Designing a nanobody against an acyl CoA transferase subunit

The surface this nanobody covers is a patch of helices and loops on the alpha subunit of acyl CoA:acetate/3-ketoacid CoA transferase from Brevibacillus. It offers a histidine, several arginines, a leucine and some acidic side chains. Every structure here is a computed model and every binding outcome a prediction, with nothing measured.

Target sequence: MYGGFGTIGSPALLIDALLQKGVRDLTLIGIDAGYPDVGIGKLISHGRVKKLLTTHIGSNPEAGQQMMDGRLAVTFCPQGIFAEKIRAGGVGIPGILVDARMWGEATDGREAVLFEGKPCWMEPALTADVGIVYAKQADTYGNLIYDKSARNLNPLVAMAAEITIAEVEEIVPAGELDPEKIVTPGIFVDYMVNRSGGNS

Starting nanobody: EVQLVESGGGVVQPGGSLRLSCAASGFTFSYYEMSWVRQAPGKGPEWVSSISGSGRSTLYADSVKGRFTISRDNSKNTLYLQMNSLRPEDTALYYCAKEAGPDDEGNSYSSQGTLVTVSS

Structure prediction before any mutation:
């Protein structure tokens, strides 16, 4: 599972490390498919991805071609539901009920439910084995601060993964972060990579 | 059957250039990531460079960044490696590889290799 919206708030160094390590047969979960030659989209372009759960792929023509050729299995989720499924996964909620009349073509894995006379889909929560996120700052405890629009889905991804790896611009000593600005508590961060130092 | 036939190896002076070619057949060339790998005498294989099926995305080992350029011509089913500013440590057997896609059994295929010797 990865954070970012297009290239904004994307863990570019972690993605490049995955490419250089030669990982294959990935299942990716994220809001979009990136671009063919930048960030997360490079994993798709290099044929490293078997399955993709996302909201759209229009920014990456190579994802579209691979889907049509049967080389990439794509599952689409409406953007309004996608974030809520990740949030549910991050807090141990196994699924959410969504209005079937509003969301009539939701993703696979849903079950139909009648709730208070309304037809609903049971949408399972989204979790992953590994989450990769980008943050502006961390302290040595793994507490994360994000920079405005670069926050996007990164906090939700950090909570919904069994192992969370954070790519950070800067790591500071414990106690130097403003506690009122901390968005992701360090208990959700298992590993950190510092863009400026290479050690964390 | 997958076939990869490389050419362009030889002896060159330090600072010189060579261009390697790899002719591919027996598969849909544009579907697959292609790589160059080298093996120096008495050493294990070292990954050099990779290129996406479309050619839009390229990867390089740190040891060759800025000196080597991978490319492909999907209309000719041919992979290339342009090697500039060659050094004695670049001396190796160079071979091309078809990487496994998500639609196969994880098998990769490689050519037999062409020798590049960089010596004064």
């Amino acid at each position: 599972m990865y954070g970012g919206f297009g290239t904004i708030g994307s863990p570019a160094l972690l993605i490049d490390a995955l490419l250089q390590k030669g990982v294959r047969d990935l299942t990716l979960i994220g809001i979009d498919a990136g671009y063919p030659d930048v960030g997360i989209g490079k994993l798709i372009s290099h044929g490293r991805v078997k399955k993709l759960l996302t909201t759209h792929i229009g920014s990456n023509p190579e994802a579209g071609q691979q889907m049509m050729d049967g080389r990439l299995a794509v599952t689409f989720c409406p953007q309004g539901i996608f974030a809520e499924k990740i949030r549910a996964g991050g807090v141990g909620i196994p699924g959410i009920l969504v209005d079937a009349r509003m969301w009539g073509e939701a993703t696979d894995g849903r079950e139909a439910v009648l709730f208070e006379g309304k037809p609903c889909w049971m949408e399972p929560a989204l979790t992953a084995d590994v989450g990769i996120v980008y943050a502006k700052q961390a302290d040595t405890y793994g507490n994360l601060i994000y920079d405005k629009s670069a926050r996007n889905l990164n906090p939700l991804v950090a909570m919904a993964a069994e192992i969370t790896i954070a790519e950070v611009e800067e790591i500071v000593p414990a106690g130097e972060l403003d506690p009122e600005k901390i968005v992701t508590p360090g208990i959700f961060v298992d590993y950190m990579v510092n863009r400026s130092g290479g050690n964390s | 059957e997958v076939q990869l036939v490389e050419s362009g190896g030889g002896v060159v002076q330090p600072g010189g250039s060579l261009r390697l070619s790899c002719a591919a057949s027996g598969f849909t060339f544009s579907y697959y990531e292609m790589s160059w790998v080298r093996q120096a005498p008495g050493k294990g294989p070292e990954w050099v460079s990779s290129i996406s099926g479309s050619g839009r995305s390229t990867l390089y080992a740190d040891s060759v960044k800025g000196r080597f350029t991978i490319s492909r011509d999907n209309s000719k089913n041919t992979l290339y490696l342009q090697m500039n500013s060659l050094r004695p440590e670049d001396t190796a057997l160079y071979y091309c590889a078809k990487e496994a896609g998500p639609d196969d059994e994880g098998n990769s295929y490689s050519s037999q290799g062409t020798l590049v010797t960089v010596s004064s």

Numbering is sequential along each chain and follows no antibody scheme. At the start, binder E33 forms salt bridges with target R24 and R48, and joins binder S52, S57 and L59 around target H46. Binder Y31 rests against target D69 and R71. Each variant makes substitutions in the reference, the best nanobody so far.

What does G53L do, putting a leucine where there is no side chain?

Prediction: The variant is predicted to bind better. Glycine only grazes target S45, whereas leucine lies against target H46 and its backbone hydrogen bonds to that of S45. Binder R56 gains contact with target D37, while binder S57 loses a backbone hydrogen bond to target H46. The added packing plausibly outweighs that loss, and G53L enters the reference.

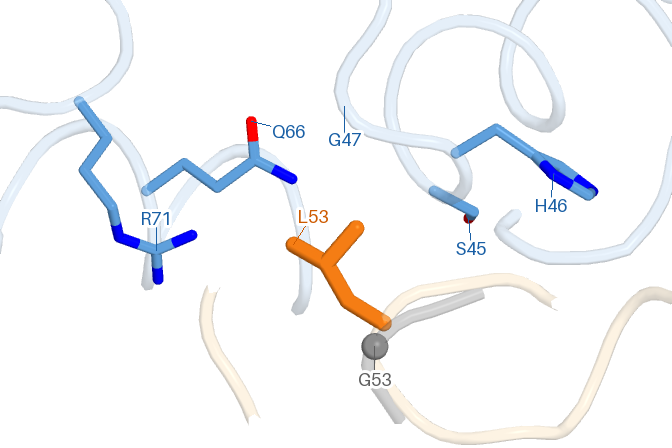
G53L near target S45 and H46, with the old side chain gray, the new one orange and target residues blue. Throughout, dashed lines are the polar contacts of just the one model drawn; the discussion ignores those that don't recur across predictions.

How does the nanobody respond to Y31H with S54D?

Prediction: Predicted binding is greatly reduced. In the reference, binder Y31 leans on target R71 and binder S54 just reaches target E62. The variant cannot be placed reliably, so its contacts are unknown. A smaller ring may cover the arginine less well, and aspartate may repel the glutamate.

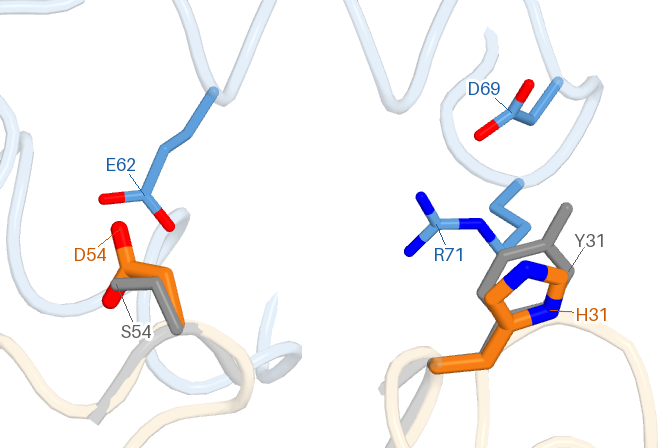
Y31H and S54D overlaid on the reference pose, with target E62, D69 and R71.

What about Y31D alone, offering an acid to target R71?

Prediction: This is a far poorer predicted binder. No dependable pose emerges, but the result suggests that an opposite charge cannot replace the tyrosine's broad contact with the arginine, particularly with acidic target D69 nearby.

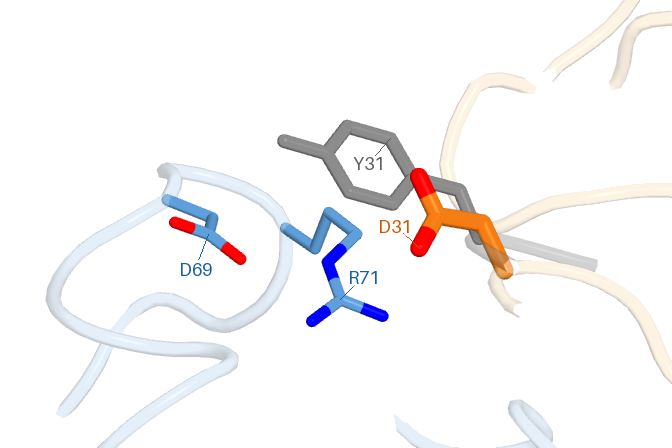
Y31D beside target D69 and R71.

What follows from two neighboring threonines, R56T and S57T?

Prediction: The pair is predicted to weaken binding. Binder T56 hydrogen bonds to target E62, but the arginine's salt bridge to target D37 is gone. Binder T57 keeps a hydrogen bond to target H46, while its packing moves from that ring to target D37. The new contacts apparently do not repay the old, and the reference stands.

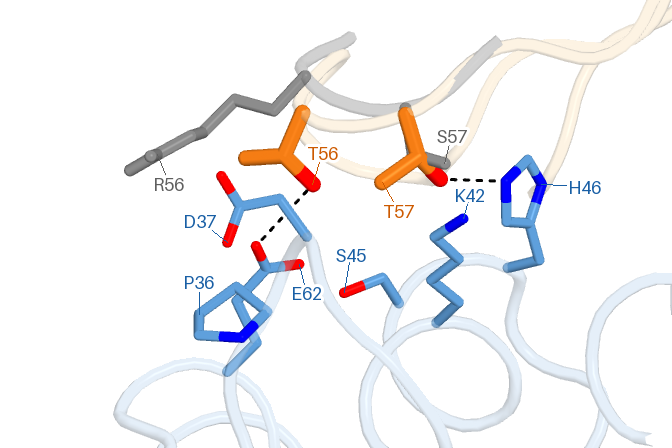
R56T and S57T with target D37, H46 and E62.

Suppose Y31D comes with a charge reversal, D103K?

Prediction: The variant is predicted to bind much worse. Both positions adjoin target R71 in the reference, and the variant has no trustworthy pose. Lysine might repel the arginine, but Y31D already causes a large loss alone, so the lysine's part is unclear.

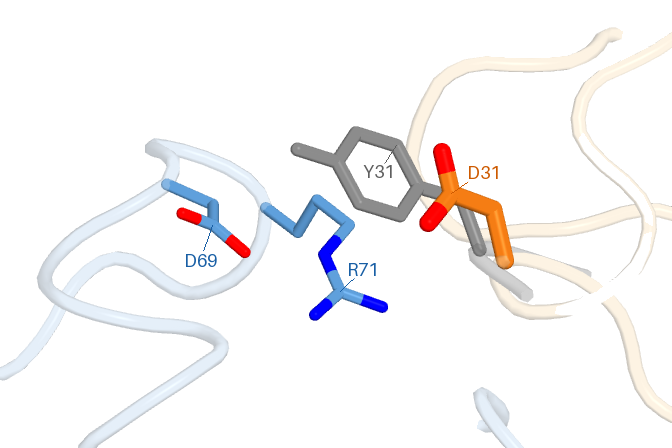
The Y31D substitution of this pair, with target D69 and R71.

And if position 31 turns positive, with Y31R and S52T?

Prediction: Predicted binding again falls sharply. The model settles on no clear arrangement. Arginine would bring a like charge toward target R71, and threonine's extra methyl could crowd the spot where binder S52 meets target S45 and H46. Either could be responsible.

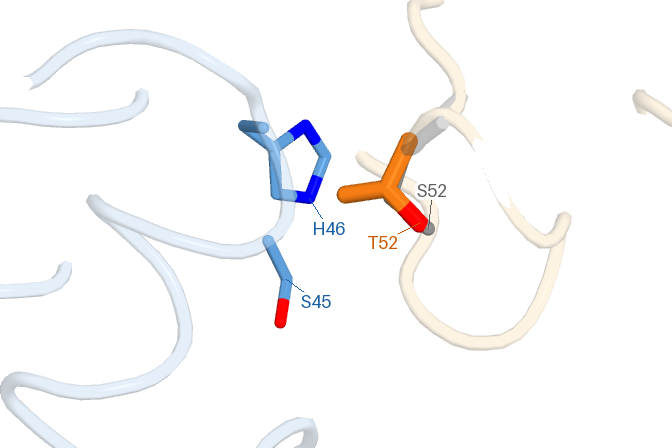
S52T overlaid on the reference pose, with target S45 and H46.

Where do S52D and T58G take the design?

Prediction: They make a much poorer predicted binder. Without a reliable pose, the reasons are conjecture. Aspartate may bury a charge against target S45 and H46. Binder T58 hardly meets the target, but glycine there could loosen the strand carrying binder S57 and L59.

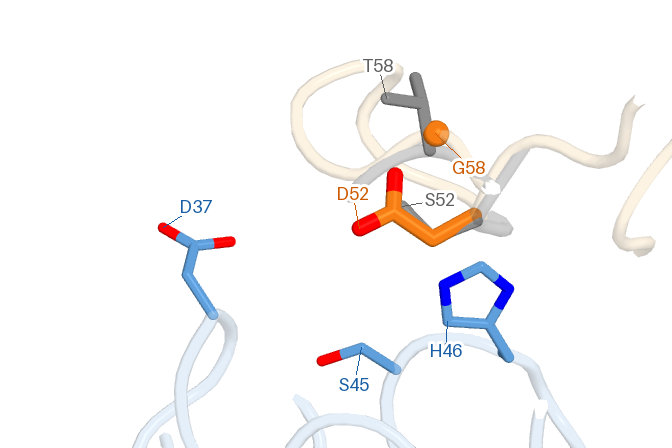
S52D and T58G overlaid on the reference pose, with target D37, S45 and H46.

What happens with P102G and D103Q, in the nanobody's third binding loop?

Prediction: Predicted binding is improved. Glycine trades proline's packing on target K50 for several glancing contacts. Where aspartate only brushes target R71, glutamine lies against target K50 and R71 and hydrogen bonds to the K50 backbone. Binder E99 also gains packing on target R24. A more flexible loop may let the glutamine settle, though neither substitution is tested alone. Both join the reference.

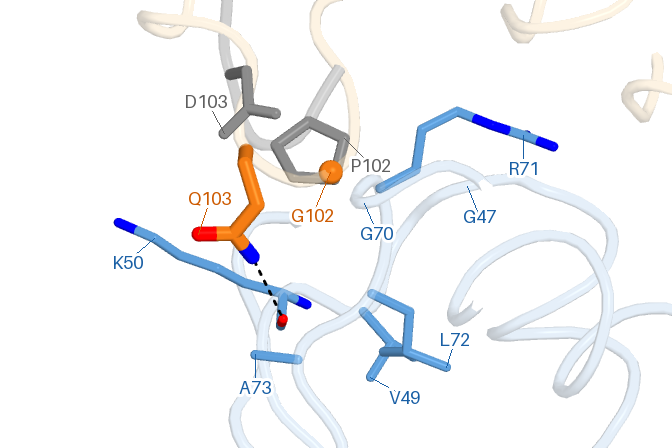
P102G and D103Q with target G47, K50 and R71.

On this new reference, how do S30K and Y31D fare?

Prediction: The variant is predicted to bind worse. Binder position 30 makes no lasting contact as either residue. Binder D31 touches target R71 and forms a salt bridge with it, but the tyrosine's hydrogen bond to target D69 gives way to two negative charges close together. That repulsion probably offsets the bridge.

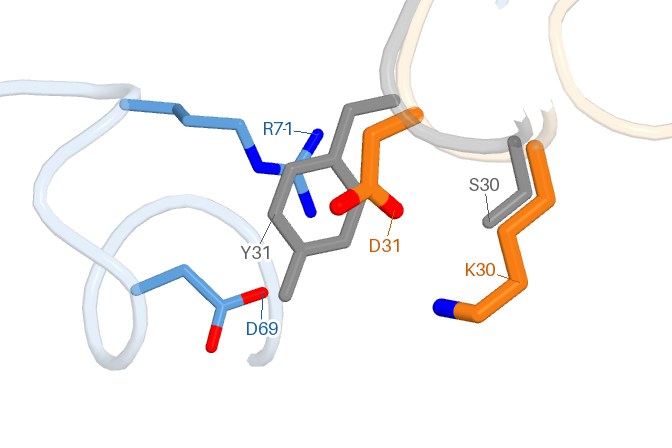
S30K and Y31D with target D69 and R71.

What should we expect from L53T together with R56K?

Prediction: Together they are predicted to weaken binding greatly. In the reference, binder L53 covers target H46 and binder R56 pairs with target D37. The variant's placement is uncertain. Threonine offers less nonpolar surface, and lysine keeps the charge without arginine's flat, forked tip, so either contact may suffer.

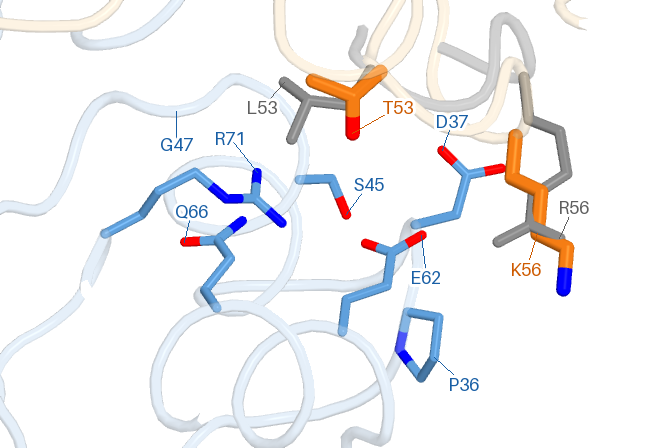
L53T and R56K with target D37, S45 and E62.

How about E33A combined with G102Q?

Prediction: This variant is predicted to bind far worse. It yields no convincing pose, but alanine cannot reproduce the glutamate's salt bridges to target R24 and R48 or its hydrogen bond to target H46. That is the likelier cause, although glutamine may also fit poorly where binder G102 skims the surface.

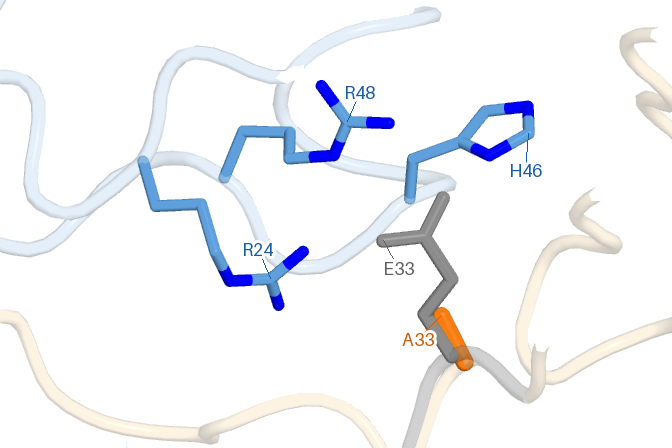
E33A overlaid on the reference pose, with target R24, H46 and R48.

What does Y31D do alone, now that the reference carries G102 and Q103?

Prediction: Predicted binding is reduced. The aspartate again bridges to target R71 while facing target D69 without the tyrosine's hydrogen bond. The loss therefore does not require S30K. It is milder than on the earlier reference, which suggests that a substitution's cost depends on its surroundings.

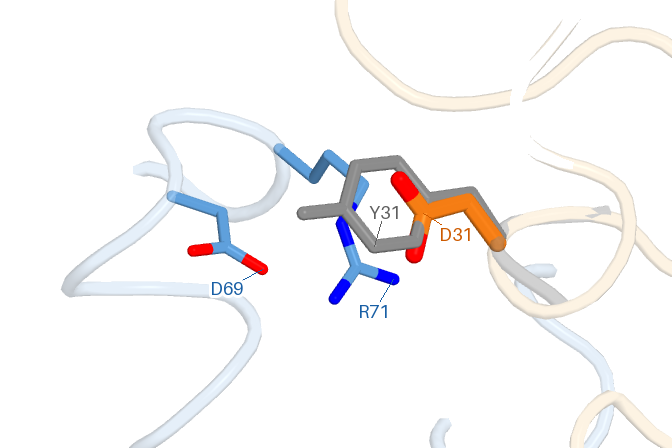
Y31D with target D69 and R71.

What if S30K is paired with E99D, a shorter acid?

Prediction: The result is a better predicted binder. Binder K30 has no steady partner, while binder D99 forms a salt bridge with target R24, against which the reference's glutamate only rests. Binder Q103 now lies against target Q20, and the backbones of binder Q103 and D104 hydrogen bond to those of target Q20 and K21. Binder Y31 loses its hydrogen bond to target D69. The shorter acid may reseat the loop, but a contribution from K30 cannot be excluded. Both substitutions are carried forward.

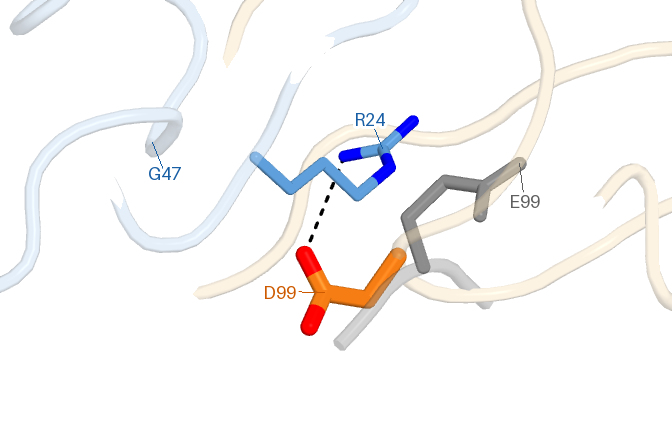
E99D with target R24 and G47.

What comes of restoring two starting residues, through G102P and Q103D?

Prediction: The reversal is predicted to weaken binding severely. Proline meets target Q20 and G22, and aspartate meets target K21. However, the backbone hydrogen bonds from binder Q103 and Y60 to target Q20, and from binder D104 to target K21, disappear. New hydrogen bonds from binder S54 and S57 to target E62 and H46 apparently do not compensate. A stiffer loop may be unable to align its backbone with the target's.

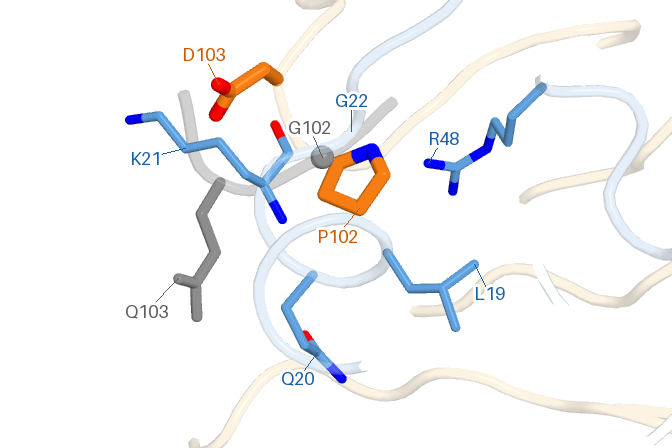
G102P and Q103D with target Q20, K21 and G22.

How do two polar side chains, L53Q and G101T, change things?

Prediction: They give a poorer predicted binder. Glutamine keeps the backbone bond to target S45 but leaves target H46, touching target E62 and hydrogen bonding to target Q66. Threonine hydrogen bonds to target R24, as the glycine backbone does, and touches target R48. The nanobody shifts and makes some new contacts, but binder D99 loses its bridge to target R24, and binder Y31 and W47 come off target R71 and Q20. Those losses probably outweigh the gains, and the reference is kept.

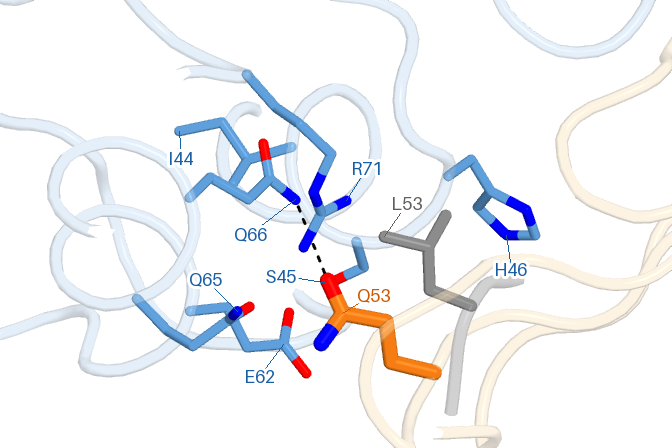
L53Q with target S45, H46, E62 and Q66.

The best design overall carries S30K, G53L, E99D, P102G and D103Q. It is predicted to bind far better than the start, and its interface is modeled with confidence.

Final nanobody: EVQLVESGGGVVQPGGSLRLSCAASGFTFKYYEMSWVRQAPGKGPEWVSSISLSGRSTLYADSVKGRFTISRDNSKNTLYLQMNSLRPEDTALYYCAKDAGGQDEGNSYSSQGTLVTVSS

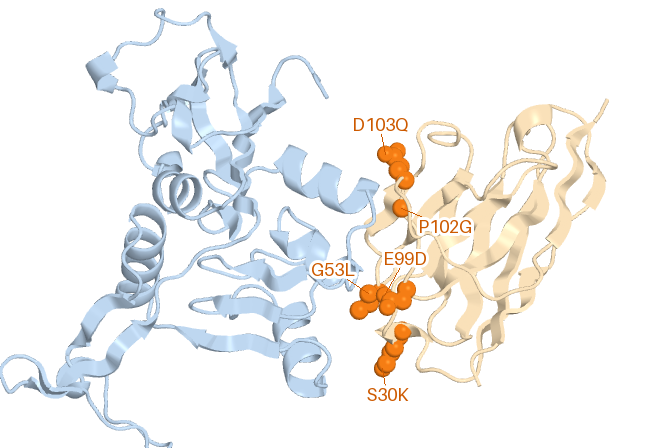
The final complex, with the target pale blue, the binder pale orange and side chains that differ from the start as orange spheres.

What, then, does this target want? The predictions favor surrounding target H46 with small serines at binder positions 52 and 57 and leucines at 53 and 59. They favor matched charges: binder E33 with target R24 and R48, binder D99 with target R24, binder R56 with target D37, and binder D104 with target K21. They also favor tyrosine at binder position 31 against target R71, and glycine and glutamine at 102 and 103, in a loop whose backbone pairs with target Q20 and K21.

The predictions argue most directly against aspartate at binder position 31, next to target D69. With less certainty about each residue, since the substitutions come in pairs, they disfavor removing binder E33 or R56, enlarging S52, making L53 polar, or returning proline and aspartate to positions 102 and 103.